Researcher: The target is the putative transposase MJ0856.1 from Methanocaldococcus jannaschii: MHNISAKKFLGYLKNKCLEFGVKVIEGNPAYTSIKCPNCGSRLSQLYKLADERALPSRLMYCFDCGFYADRDTVAVFNLIKRFTGLYPFSPKSNEPIAEGTVFPDEAMG

The starting design is a 90-residue minibinder: SLYEFSRRAARIFRDLMEILRRTANSGGPMIVKMYRDDDIVLYEISVPVENAEKVLERVLDYIEGKGLEFAVGPEGEDRVRILVLLRYNQ

How does it sit?

Modeller: The structures and outcomes here are all computed predictions, untested by experiment. The binder's first strand pairs with the target backbone along I97 to V102, and its third strand pairs with target Y47. Side chains from its sheet meet target L46, L59, Y61, F63 and Y68, while its second helix rests against target L13, F20 and L49.

Researcher: How do the binder edits V32L and R81K affect binding?

Modeller: Predicted binding is essentially unaltered, so the start remains the running best. Binder L32 keeps the backbone hydrogen bond to target G100, which needs no particular side chain. Binder K81 still touches target F63 but loses arginine's hydrogen bonds to target Y61 and the F63 backbone.

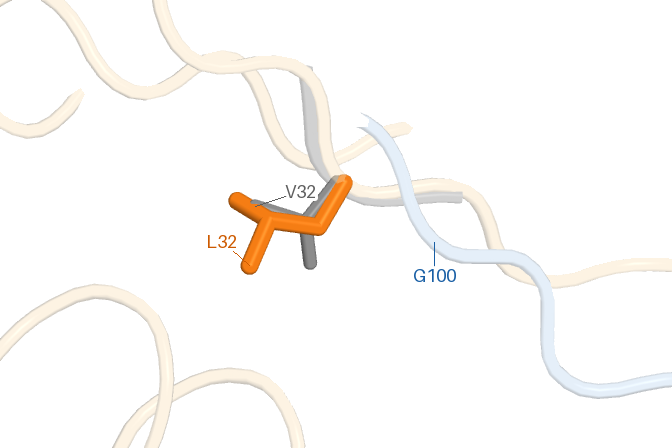
V32L beside target G100, with the old side chain gray, the new one orange and the target blue. Dashes in these pictures mark polar contacts in a single prediction; the discussion ignores those that don't recur across predictions.

Researcher: Are M17S, Y35T, R79F and R87L together beneficial, detrimental or neutral?

Modeller: Neutral in the prediction, and not kept. Binder S17 loses target G100 and T101, and binder L87 loses target L59. Binder T35 trades target E95 and P96 for N94, while binder F79 only grazes target A6. New contacts elsewhere may offset the losses.

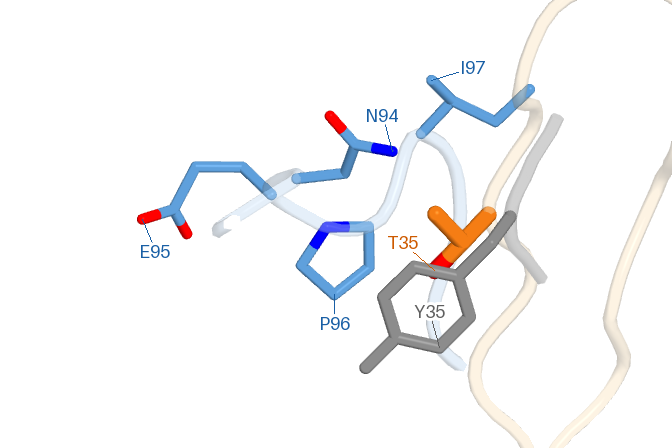
Y35T with target N94, E95, P96 and I97.

Researcher: Do K33V, F70M and L83W raise binding?

Modeller: They don't; predicted binding falls sharply, and they are dropped. Previously, binder K33 lay against target P96 and E99, binder F70 against target Y47 and L49, and binder L83 against target Y61. The edited binder cannot be placed reliably, so contacts cannot identify the cause.

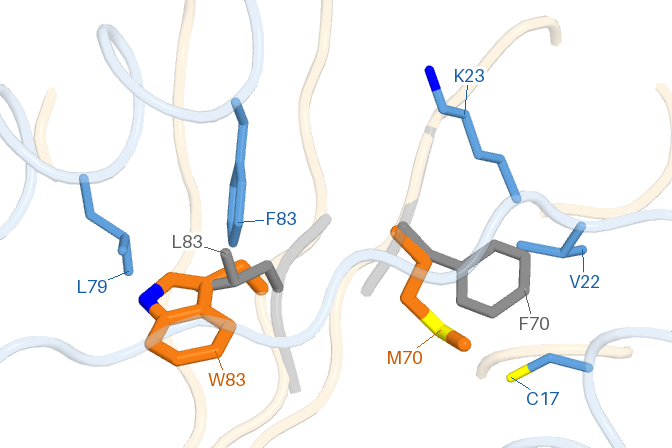
F70M and L83W, with the old binder laid onto the new pose, near target C17, V22, K23, L79 and F83.

Researcher: What is the effect of Y35N, E64F, E69V and G73W?

Modeller: Modelled binding suffers badly, so the start stays. Binder Y35 had touched target E95 and P96, and the two glutamates had hydrogen-bonded to target S57 and the E52 backbone. Tryptophan might not fit where binder G73 skimmed target F63, but without a trustworthy new pose that is conjecture.

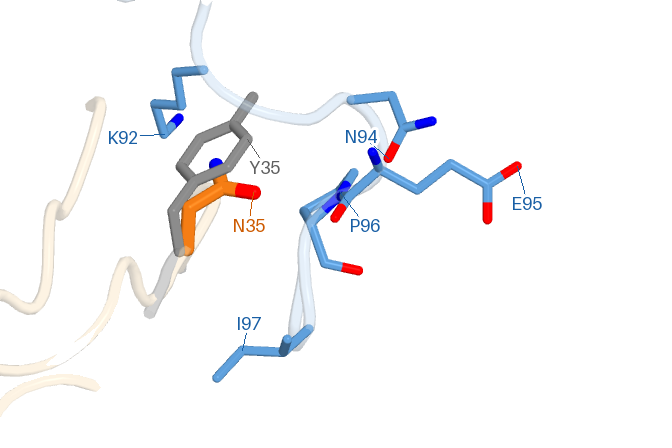
Y35N with target K92 and N94 to I97.

Researcher: Which label fits I40Y with R81V?

Modeller: Detrimental to predicted binding, and neither is kept. Binder Y40 reaches target L59 as well as Y68. Binder V81 touches target F63 but cannot make arginine's hydrogen bonds. Lysine lost those too without evident cost, so that alone is a poor explanation. Losing the backbone bond between binder G65 and target L49 may contribute.

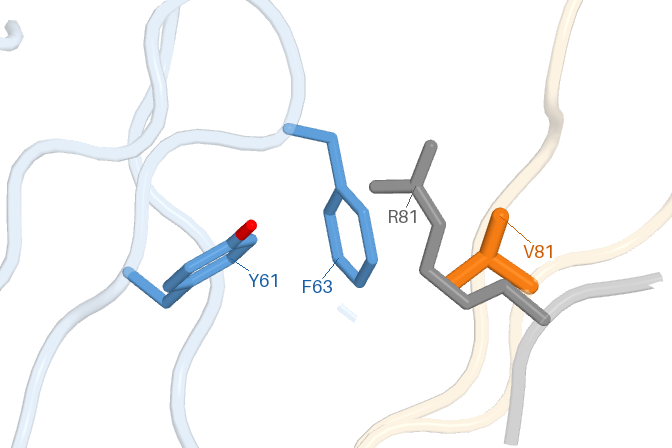
R81V with target Y61 and F63.

Researcher: Does combining P29M, Y35F and L83D strengthen binding?

Modeller: It doesn't; computed binding is far weaker, and the step is discarded. Binder M29 settles against target T101 and F103, and binder F35 adds target P91 and K92, but the pose shifts. Binder D83 hydrogen-bonds to target Y61, yet puts a charge against the Y61 and F63 rings. Shielding that charge from water is plausibly costly, though the edit isn't isolated.

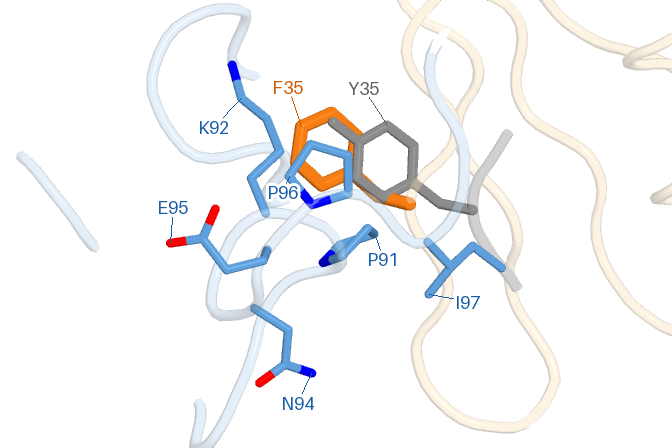
Y35F with target P91, K92 and N94 to I97.

Researcher: How would you characterise R81K with L83V?

Modeller: Predicted binding improves, making this the running best. Binder K81 retains the hydrogen bond to target Y61 and lies against both Y61 and F63. Binder V83 also meets both rings, where leucine met only target Y61. A compact nonpolar side chain seems to suit this aromatic patch. R81K brought no gain alongside V32L, which suggests valine or the pairing matters.

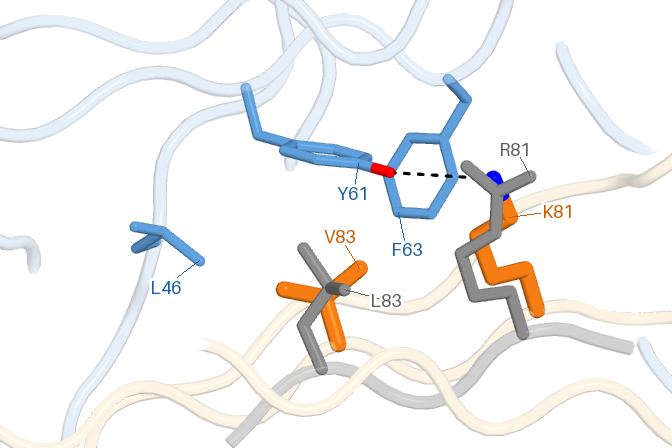
R81K and L83V with target L46, Y61 and F63.

Researcher: Beneficial, detrimental or neutral: S26A, Y35F, E57R and E64R?

Modeller: Neutral, as modelled, so none carries forward. Binder R64 forms a salt bridge with target E52, and binder R57 reaches target F20. Binder F35 trades target K92 and S93 for N94, while binder position 26 still has no lasting contact. A salt bridge lost between binder E44 and target K92 may cancel the gains.

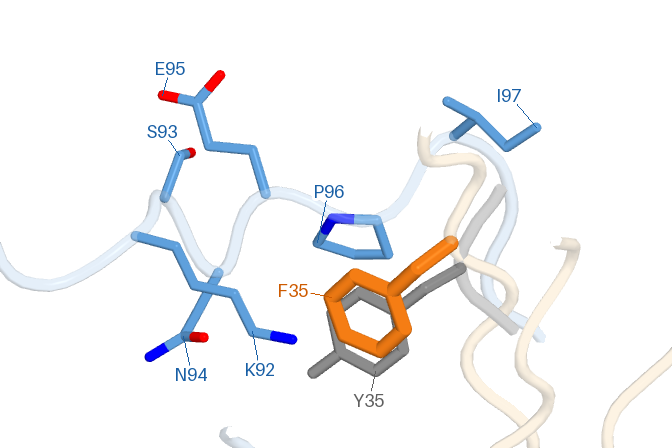
Y35F with target residues K92 to I97.

Researcher: Do G28Q, M30I, Y35F and R36Q raise binding?

Modeller: They don't; predicted binding is flat, and the running best stands. Binder positions 28 and 36 only brush the target before and after. Binder I30 keeps the backbone bond to target V102 but loses methionine's packing there, and binder F35 still rests on target E95 and P96.

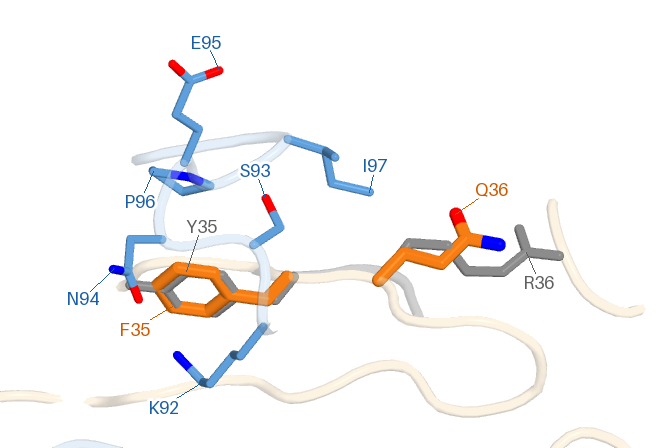
Y35F and R36Q with target residues K92 to I97.

Researcher: What do N25K, I31T, E57R and L85M do?

Modeller: Computed binding improves slightly, and all four carry forward. Binder L85 touched target L59, whereas the longer, flexible methionine spans target L46, L59, Y61 and Y68. Binder K25 and R57 make only glancing contacts, and binder T31 keeps target T101 but loses E99. Fuller coverage of the hydrophobic patch is a plausible reason, though no edit can take sole credit.

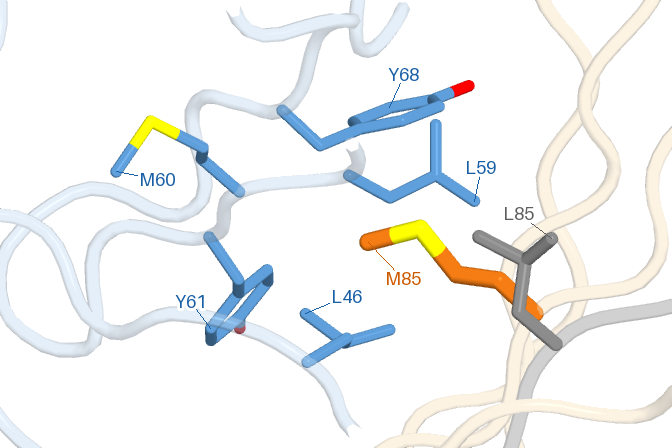
L85M with target L46, L59, M60, Y61 and Y68.

Researcher: How would you label M17T, V32Y and E75L?

Modeller: Neutral by prediction, and not retained. Binder Y32 keeps its backbone bond and spreads over target E99 to V102, while binder T17 gives up target G100 and T101. Gain and loss on the same stretch may balance. Binder position 75 makes no steady contact either way.

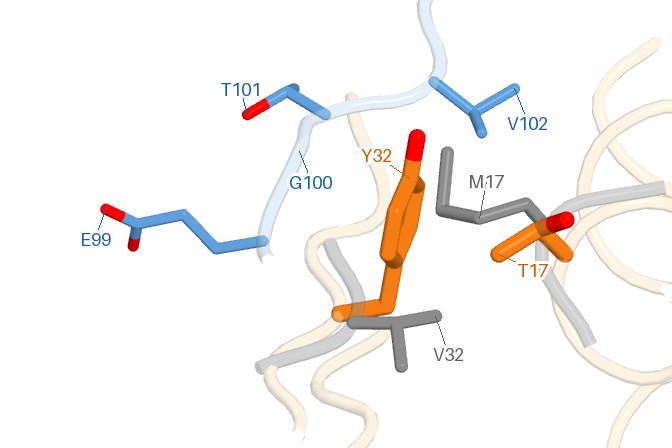
V32Y and M17T with target E99, G100, T101 and V102.

Researcher: Do V32L, Y35F and E64R increase binding?

Modeller: They do in the prediction, giving a new running best. Binder L32 keeps the backbone bond to target G100, and binder F35 keeps target E95 and P96. Binder R64 holds target L49 and the D51 backbone but loses the bond to target E52. These contacts don't explain the gain. Arginine may suit that acidic loop, although each of these edits also appeared in neutral steps.

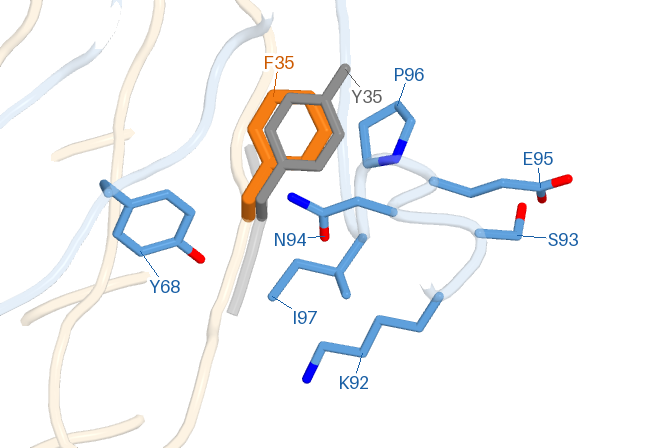
Y35F with target Y68 and K92 to I97.

Researcher: How does binding respond to T31I, I40V, R57E and M85L?

Modeller: It is predicted to suffer, so these are dropped. Binder L85 loses target Y61 while keeping L46, L59 and Y68. Binder I31 moves from target T101 to E99, and binder V40 and E57 still touch target Y68 and F20, respectively. Three edits reverse earlier ones, which fits a role for methionine without isolating it.

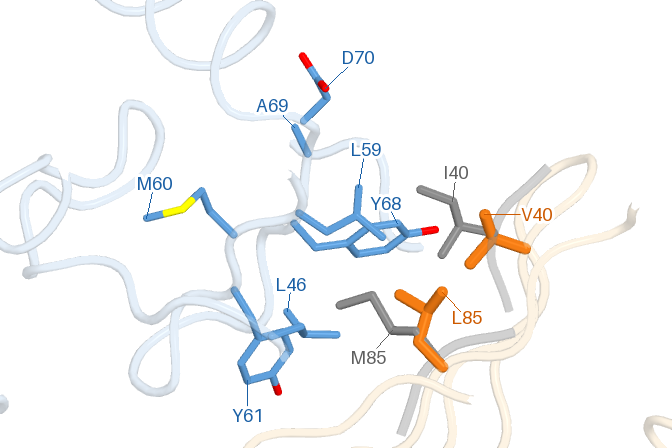
M85L and I40V with target residues including L46, L59, Y61 and Y68.

Researcher: Which label suits G28E with F35Y?

Modeller: Neutral for expected binding, so the running best is unchanged. Binder E28, like glycine, hardly reaches target P104. Binder Y35 adds target K92 to E95 and P96, suggesting that either ring serves here.

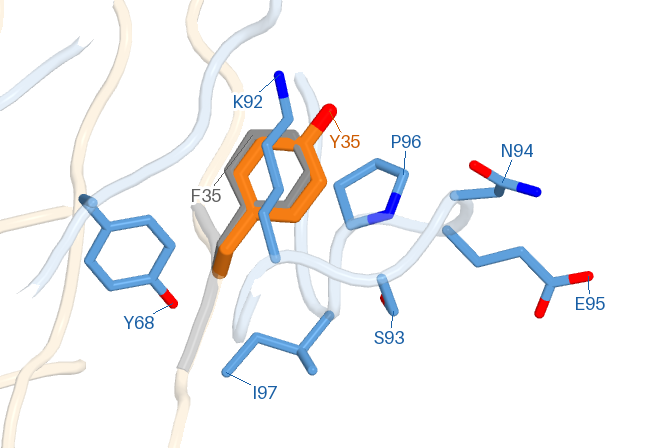
F35Y with target Y68 and K92 to I97.

Researcher: Which design is best overall?

Modeller: The one carrying N25K, I31T, V32L, Y35F, E57R, E64R, R81K, L83V and L85M. It has a confidently modelled interface and is predicted to bind far better than the start: SLYEFSRRAARIFRDLMEILRRTAKSGGPMTLKMFRDDDIVLYEISVPVENAEKVLRRVLDYIRGKGLEFAVGPEGEDRVKIVVMLRYNQ

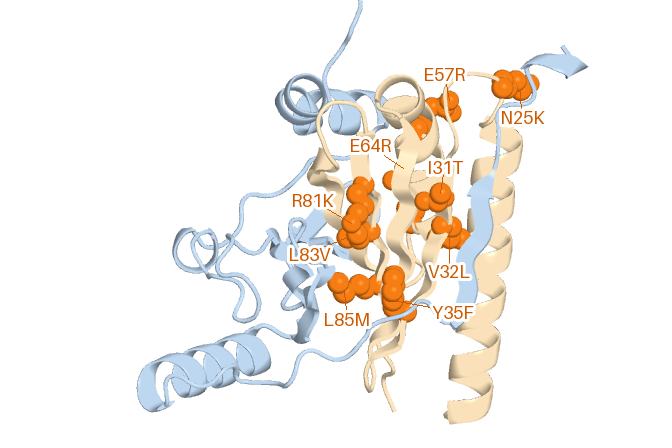
The final complex, with the target pale blue, the binder pale orange and side chains that differ from the start as orange spheres.

Researcher: What does this target want from a binder?

Modeller: The predictions favor backbone pairing on two fronts: binder positions 30, 32 and 34 along target I97 to V102, and binder G65 and F70 with target L49 and Y47. They also favor nonpolar coverage of target L46, L59, Y61, F63 and Y68, supplied by the binder's compact V83 and flexible M85, supported by I40 and L42. Binder E44 and K81 add hydrogen bonds to target Y61.

Nonpolar binder V49, L56 and V72 cover target F9, F20 and L13, respectively. Binder position 35 accepts either phenylalanine or tyrosine, and arginine fits at 64 beside the target's acidic loop.

The predictions caution against aspartate or tryptophan at binder position 83, and against the combinations that altered 69, 70 and 73 in its third strand. These preferences are inferred from grouped edits, and extra contacts alone do not ensure better predicted binding.